# Reading a minibinder's interface, mutation by mutation

The target, a Roadblock/LAMTOR2 domain-containing protein from Nitrososphaera sp.: MSGLANETFAQAIDRIFKSNENIAYMAVVDDEIKVIAHKGFLDLHPSKMEKLHIQAAMLVKMCSLWTEDFGRLNFAGANFLDKYEILAIPLSKRLQAVAVLSHATEENLRALTVSIAEQFKSLR

The starting design, an 84-residue minibinder: SNTEELVILVEQYMVFLAAFKGSKNEDDKSFIRTVHRLIKRQLLDELKDLKSKPQTKENKEKIKTIKEQLKVLDKGTDEWFANN

Predicted starting complex, target first:
Amino acid sequence: MSGLANETFAQAIDRIFKSNENIAYMAVVDDEIKVIAHKGFLDLHPSKMEKLHIQAAMLVKMCSLWTEDFGRLNFAGANFLDKYEILAIPLSKRLQAVAVLSHATEENLRALTVSIAEQFKSLR
Amino acid sequence: SNTEELVILVEQYMVFLAAFKGSKNEDDKSFIRTVHRLIKRQLLDELKDLKSKPQTKENKEKIKTIKEQLKVLDKGTDEWFANN
């Protein structure tokens, strides 16, 4: 039972990677910005990875101030036109996904982020 | 450099604090306590690392910068909680 629960986060991430070749990195972090599960590789110092998780969490939290006026947040992020997208995807009150895409110049980010969140629907 | 990245991170955190000015939400307070702790740890780790290296002019300036950022971080966080 406990082993299945742990594999379920990893299984969801594995499915996301299998269906999306442009994902370089993904992590699921909790409300203390602790990494629950991750996959992929960025050639970044570990301290930079921690900063990325902190920054993504702050970005989502900042954008949440607008939910009263604009509705439920799907994702927040930044597009670095030639190379990367960084996506912060709220999964629940206590969980978010941080994803980094490489070489994704024509990606439908709205559809992709909905699909990513759906993979975690039984875990959130 | 890591010092420059941390200056930016502290600046982002200060903007974040301003956006949540006046919040009475306990989840917001808990989140701010978490982020404050994590950023402070990053600054203290950088300070320790810089002090372990040759004390070039560049490294001395980075140490001064990190010490200033620690003061900014703690003061801003303390003021936020005092007013919330």
């Amino acid at each position: 039972m406990s082993g299945l629960a742990n594999e379920t986060f990893a299984q969801a991430i594995d499915r996301i990677f299998k269906s999306n070749e442009n994902i370089a990195y993904m992590a699921v972090v909790d409300d203390e910005i602790k990494v629950i599960a991750h996959k992929g590789f960025l050639d970044l110092h570990p301290s930079k990875m921690e900063k990325l998780h902190i920054q993504a969490a702050m970005l989502v939290k900042m954008c949440s101030l607008w939910t009263e006026d604009f509705g439920r947040l799907n994702f927040a992020g930044a597009n670095f036109l030639d190379k990367y997208e960084i996506l912060a995807i709220p999964l629940s009150k206590r969980l978010q996904a941080v994803a980094v895409l490489s070489h994704a110049t024509e990606e439908n980010l709205r559809a992709l982020t909905v699909s990513i969140a759906e993979q975690f629907k039984s875990l959130r | 450099s890591n010092t420059e990245e941390l200056v930016i991170l502290v600046e982002q955190y200060m903007v974040f604090l301003a956006a949540f000015k006046g919040s009475k939400n306990e989840d917001d307070k808990s989140f701010i306590r978490t982020v404050h702790r994590l950023i402070k740890r990053q600054l203290l780790d950088e300070l320790k690392d810089l002090k372990s290296k040759p004390q070039t002019k560049e490294n001395k300036e980075k140490i001064k910068t990190i010490k200033e950022q620690l003061k900014v971080l703690d003061k801003g966080t303390d003021e936020w909680f005092a007013n919330n």

The site is a mostly helical stretch of the target from Ser47 to Leu65, together with loop residues Asp31, Glu32, Ile33 and Lys93. Its nonpolar side chains, including Ile54, Met58 and Met62, lie among charged ones such as Lys48, Glu50, Lys51 and Lys61. The binder meets this surface with its first two helices.

All structures and effects described here come from computational prediction, and none has been measured. Each design is built on the best one so far, called the reference, and compared with it. Mutations always refer to the binder.

## F16M/D28E

The binder's Phe16, in helix 1, rests on the target's Met58, Lys61 and Met62, while its Asp28, in helix 2, forms a salt bridge with that same lysine. Does F16M/D28E reduce affinity for the target?

Yes, predicted affinity decreases. Met16 keeps the target's Met58 and Met62 but no longer lies against Lys61, and Glu28 gives up the salt bridge, merely grazing Leu65. The binder's Phe20 also loses the target's Met62. Weaker engagement of Lys61 may be the cost, though either mutation could be responsible.

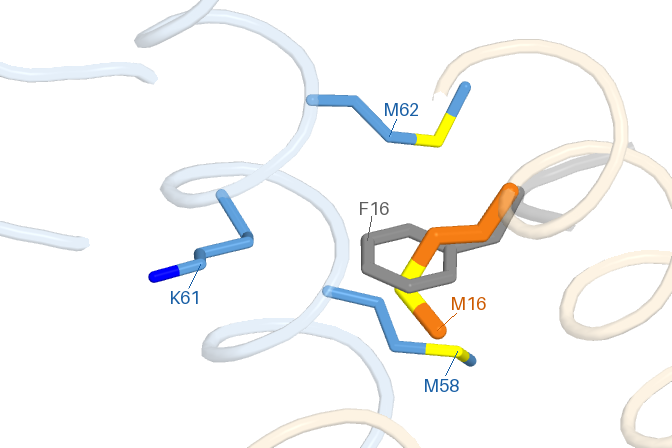
F16M beside the target's Met58, Lys61 and Met62, with the old side chain in gray, the new one in orange and target residues in blue. Throughout, dashed lines are the polar contacts of just the one model drawn; the text follows the consensus of the predictions, so the two can differ.

## I39F

The binder's Ile39, in helix 2, has no consistent contact with the target. Is I39F an improvement over the reference?

No, it is a predicted step backward. Phe39 reaches the target's Ile54 and Met58, but the binder's Glu5 and Gln42 each lose a contact with the target's Lys51, and its Tyr13 leaves Met58. The ring probably displaces its neighbors, costing more than it adds.

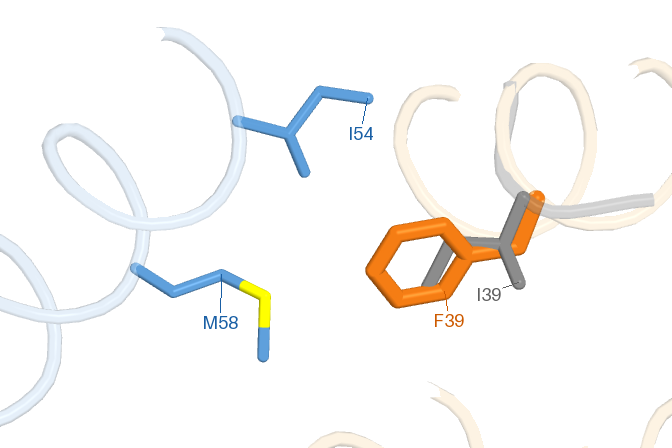
I39F with the target's Ile54 and Met58.

## N2H/F20M

At opposite ends of helix 1, the binder's Asn2 hydrogen-bonds to the target's Lys51 and its Phe20 covers Lys61, Met62 and Leu65. Should we expect N2H/F20M to boost binding?

No, expect a decline. His2 only brushes the target's Ser47, and Met20 retains Lys61 and Leu65 without Met62. The binder's Glu5, Leu6 and Gln42 also lose contacts with the target's Lys51. Both ends of the helix appear less well seated, so the blame cannot be assigned to one mutation.

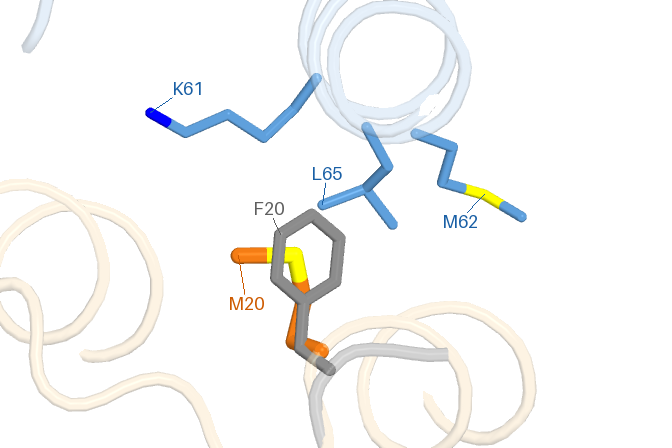
F20M with the target's Lys61, Met62 and Leu65.

## Q42M

The binder's Gln42, in helix 2, hydrogen-bonds to the target's Glu50, Lys51 and Ser47 backbone, and also leans on Lys51. What is the call on Q42M: keep, cut or indifferent?

Indifferent, since modelled binding is about flat, and the reference stays. Met42 trades the hydrogen bonds for packing against the target's Glu50, Lys51 and Ile54. Long charged side chains have nonpolar stems, and covering these plausibly makes up for the lost bonds.

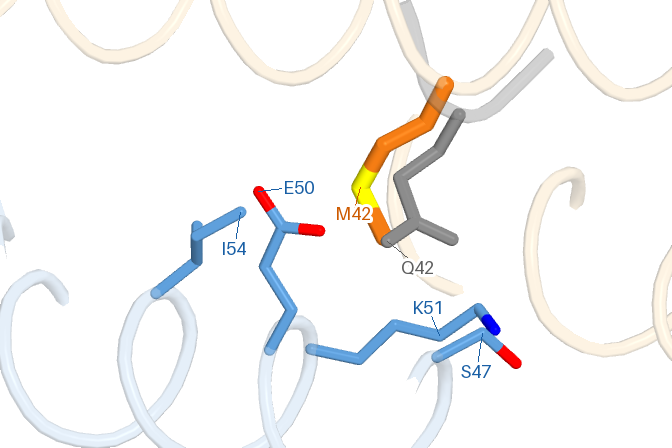
Q42M among the target's Ser47, Glu50, Lys51 and Ile54.

## E5Y/D28Y

The binder's Glu5, in helix 1, lies against the target's Lys48 and Lys51 and forms salt bridges with both. Its Asp28 pairs with the target's Lys61. If E5Y/D28Y were made, would it lose its grip?

Yes, its grip is predicted to loosen greatly. The complex cannot be modelled with confidence, so the tyrosines have no reliable contacts to describe. Replacing acids with bulky, neutral rings probably removes attraction to the target's lysines at both ends of the site, but the share of each mutation is unknown.

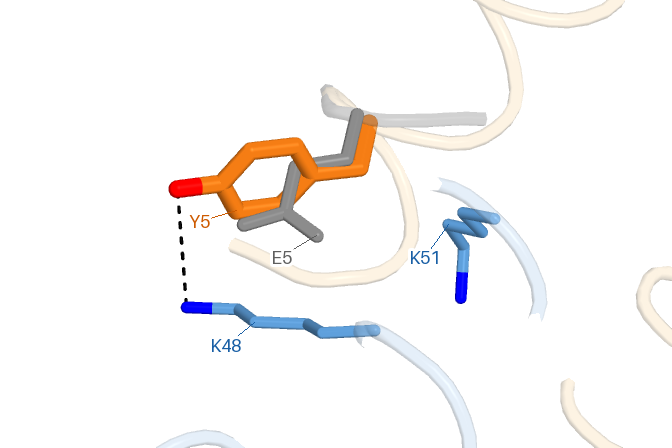
E5Y with the target's Lys48 and Lys51.

## Q12E

The binder's Gln12, midway along helix 1, hydrogen-bonds to the target's Gln55. Would Q12E help or hurt the interaction?

Neither, really, as far as the prediction goes, and the reference is unchanged. Glu12 keeps the bond to the target's Gln55. Glutamate resembles glutamine in shape and can also accept a hydrogen bond, which may be all this contact needs.

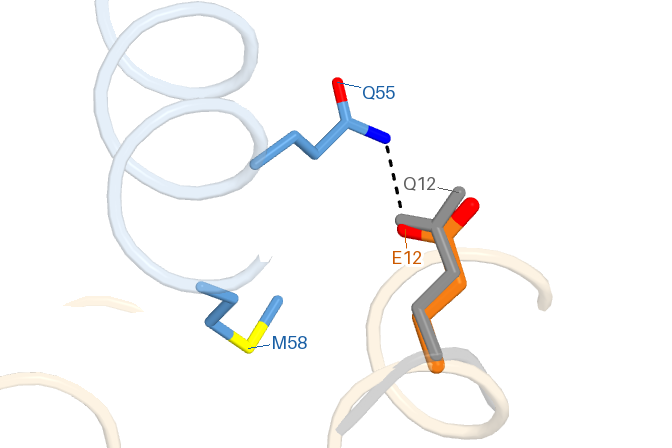
Q12E with the target's Gln55 and Met58.

## F16W

The binder's Phe16 sits against the target's Met58, Lys61 and Met62. Does F16W reduce affinity?

Yes, computed affinity falls. Trp16 keeps those partners and adds a hydrogen bond to the backbone of the target's Met58. However, the binder's Tyr13 loses Met58, its Phe20 loses Met62, and its Glu5 stops packing on Lys51. The larger ring seems to push the rest of helix 1 out of position.

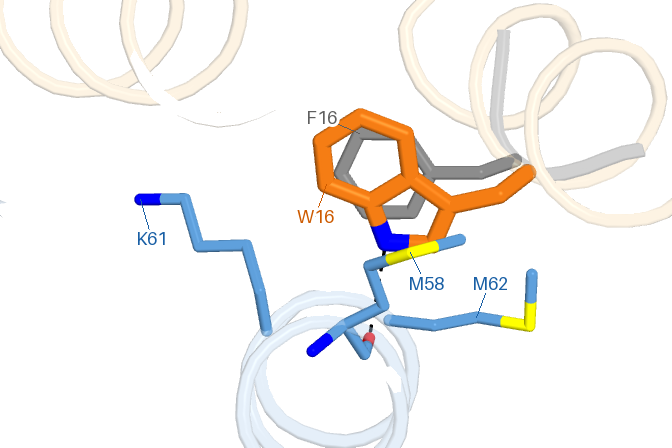
F16W with the target's Met58, Lys61 and Met62.

## F16L

The reference still has Phe16 on the target's Met58, Lys61 and Met62. Is F16L an improvement for binding?

Yes, it is a predicted improvement and becomes the reference. Leu16 touches the same target residues, although the binder's Tyr13 slips from Met58. The contacts alone do not explain the gain. A compact, branched side chain may fit more comfortably than a ring while still reaching Lys61, which methionine failed to do in F16M/D28E.

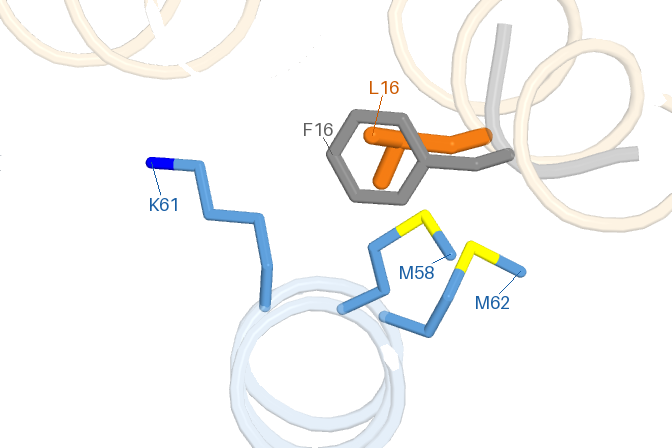
F16L with the target's Met58, Lys61 and Met62.

## F20Y/L38M

The binder's Phe20 contacts the target's Lys61, Met62 and Leu65, and its Leu38, in helix 2, rests on Ile33 and Ile54. Should we expect F20Y/L38M to boost binding?

No, expect little change, so neither mutation is carried forward. Tyr20 loses the target's Met62 but hydrogen-bonds to the Lys61 backbone, while Met38 keeps both isoleucines and adds Glu50. The binder's Tyr13 regains the target's Met58, and its Gln12 no longer packs on Gln55. These gains and losses may cancel.

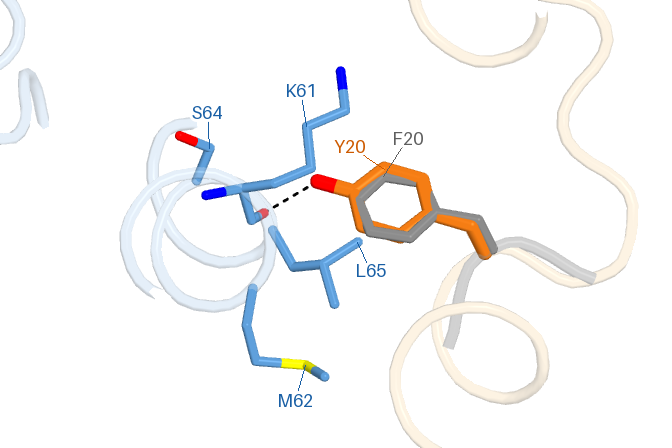
F20Y with the target's Lys61, Met62, Ser64 and Leu65.

## F31W

The binder's Phe31, in helix 2, nestles against the target's Ala57, Met58 and Lys61. Is F31W one to keep, cut or treat with indifference?

Cut it, because predicted binding worsens sharply. Trp31 has the same partners, but the binder's Phe20 loses the target's Met62, Thr34 loses Ile33 and Val35 loses Met58. The space probably fits a phenyl ring closely, so a bigger ring props the surfaces apart.

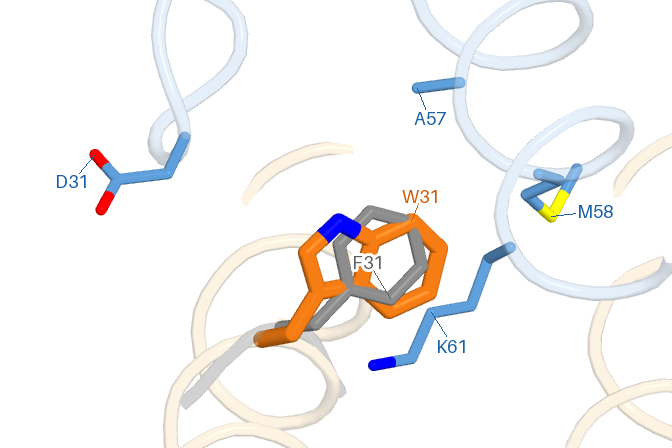
F31W with the target's Asp31, Ala57, Met58 and Lys61.

## S30H/K62N

Neither the binder's Ser30, in helix 2, nor its Lys62, in helix 3, touches the target consistently. Would S30H/K62N lose its grip on the target?

No, its modelled grip tightens, and this design becomes the reference. His30 lies against the target's Asp31 and hydrogen-bonds to its backbone, extending the interface along the loop. The binder's Asn62 makes no steady contact, and its Gln42 loses the hydrogen bond to the target's Lys51. Histidine is the likelier contributor, but neither mutation is tested alone.

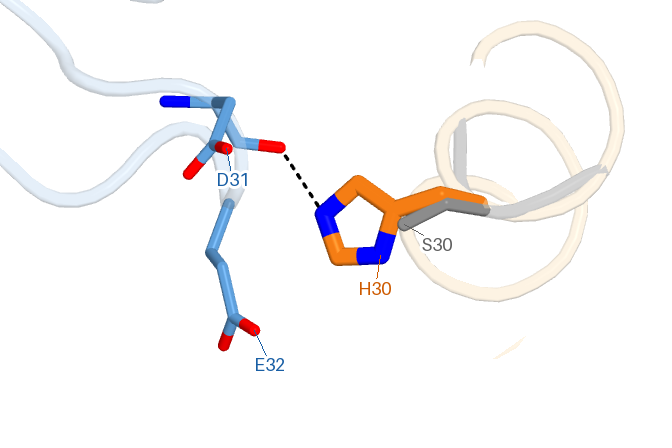
S30H with the target's Asp31 and Glu32.

## F20W/F31Y

In the reference, the binder's Phe20 touches the target's Lys61 and Leu65, and its Phe31 touches Ala57, Met58 and Lys61. Would F20W/F31Y help or hurt?

It is predicted to hurt badly. Trp20 adds the target's Ser64 and a hydrogen bond to the Lys61 backbone. Tyr31 bonds to the backbone of the target's Ala57 and Met58 but stops packing on Met58. The binder's Val15 gains the target's Met62, yet its His30 and Thr34 lose Asp31 and Ile33. As with F31W, extra bulk may lift helix 2 off the loop, though either mutation could contribute.

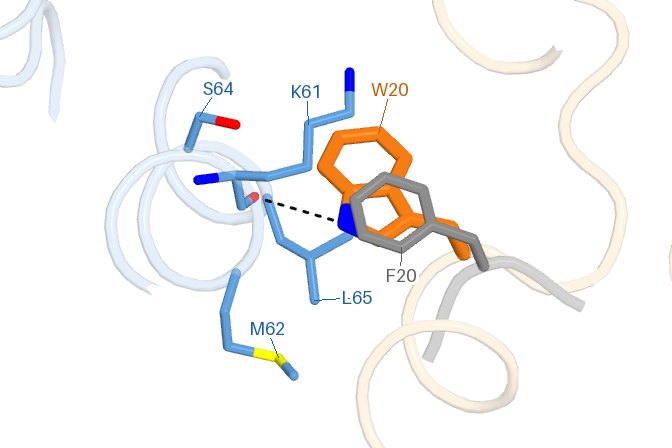
F20W with the target's Lys61, Met62, Ser64 and Leu65.

## L16F/H30K

The binder's Leu16 contacts the target's Met58, Lys61 and Met62, and its His30 holds Asp31 through packing and a backbone hydrogen bond. Does L16F/H30K reduce affinity?

Yes, predicted affinity drops. Phe16 keeps the same partners, while Lys30 replaces the histidine's contacts with a salt bridge to the target's Asp31. Undoing the favorable F16L could account for the decline, so the effect of lysine itself remains uncertain.

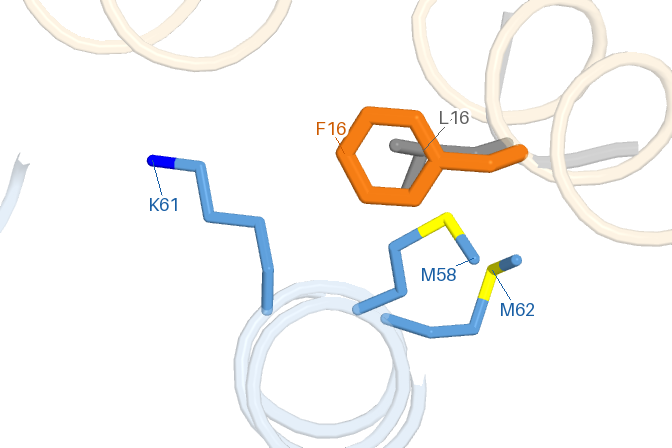
L16F with the target's Met58, Lys61 and Met62.

## Y13F

The binder's Tyr13, in helix 1, now only skims the target's Met58. Is Y13F an improvement over the reference?

No, it is computed to be on par and is not carried forward. Phe13 does settle against the target's Met58, but the binder's Leu16, Phe31 and Val35 already cover that methionine, so more contact may add little.

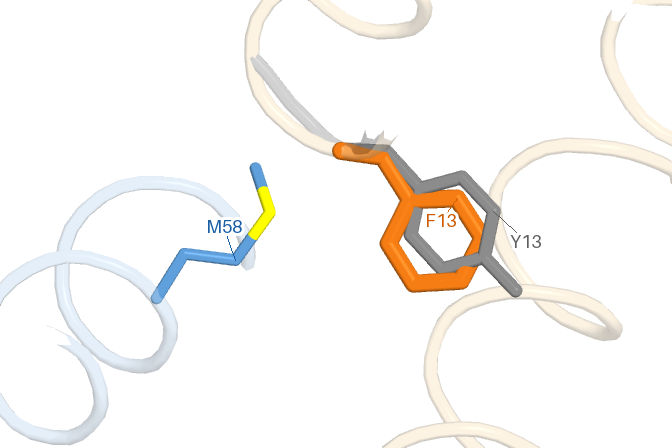
Y13F with the target's Met58.

## E4D

The binder's Glu4, early in helix 1, has no regular partner on the target. Should we expect E4D to boost binding?

No, expect essentially no change, leaving the reference in place. Asp4 also stays out of contact. Shortening a side chain outside the interface while keeping its charge presumably alters little that the target encounters.

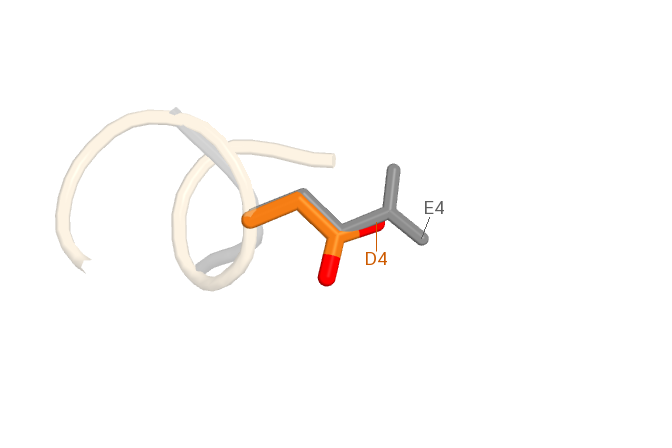
E4D, with no target residue near enough to be drawn.

## Q42E

The binder's Gln42 hydrogen-bonds to the target's Glu50 and leans on Lys51. What is the call on Q42E: keep, cut or indifferent?

Cut, as modelled binding worsens. Glu42 loses both contacts and places a negative charge near the target's Glu50. Repulsion is the likely cause, since neutral methionine is tolerated here. The same swap at binder position 12, which has little effect, faces an uncharged glutamine.

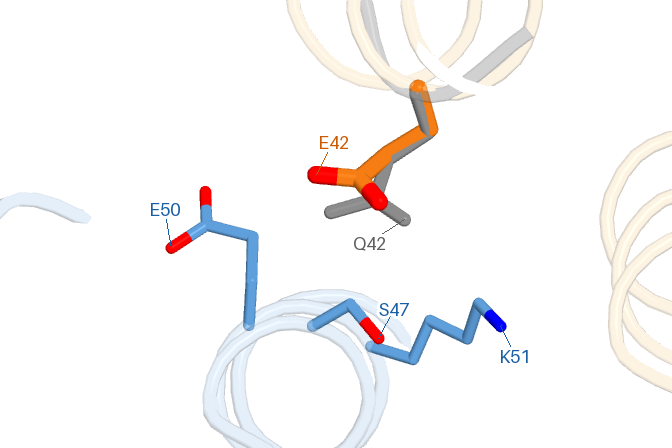
Q42E with the target's Ser47, Glu50 and Lys51.

## The resulting design

The best design overall carries F16L/S30H/K62N. It is predicted to bind far better than the start, with a confidently modelled interface.

Its sequence: SNTEELVILVEQYMVLLAAFKGSKNEDDKHFIRTVHRLIKRQLLDELKDLKSKPQTKENKENIKTIKEQLKVLDKGTDEWFANN

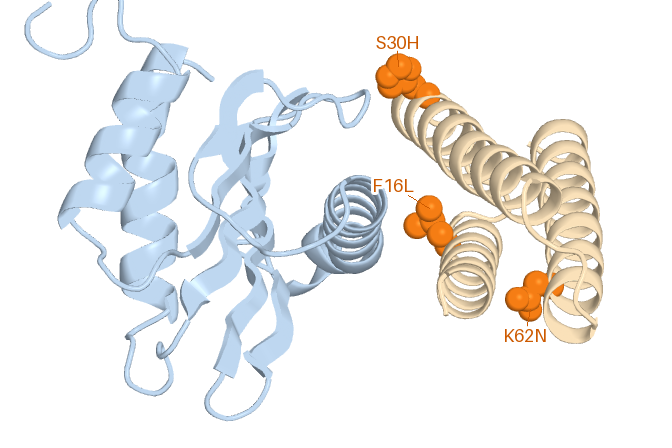
The whole final complex, with the target in pale blue, the binder in pale orange and side chains that differ from the start as orange spheres.

## What this target wants

The predictions favor a closely fitted nonpolar center over the target's Ala57, Met58, Met62 and the stem of Lys61. Leucine does best among the residues tried at binder position 16, and phenylalanine at 31. Position 20 suits phenylalanine, or perhaps tyrosine, against the target's Leu65. The binder's Ala19, Thr34, Val35 and Leu38 complete the packing, which extends to the target's Ile33 and Ile54.

Around this center, the favored design matches charges. The binder's Glu5, Asp27 and Asp28 meet the target's lysines, and its Arg37 and Arg41 meet Glu32 and Glu50, although these pairs are not tested individually. Histidine at binder position 30, introduced together with Asn62, reaches the target's Asp31. Position 12 accepts glutamine or glutamate as a partner for the target's Gln55, and position 42 favors a neutral side chain.

The predictions argue against tryptophan at binder positions 16 or 31, phenylalanine at 39, an acid at 42, and replacing both Glu5 and Asp28 with tyrosine. On this surface, a new contact tends not to pay when its bulk dislodges existing ones.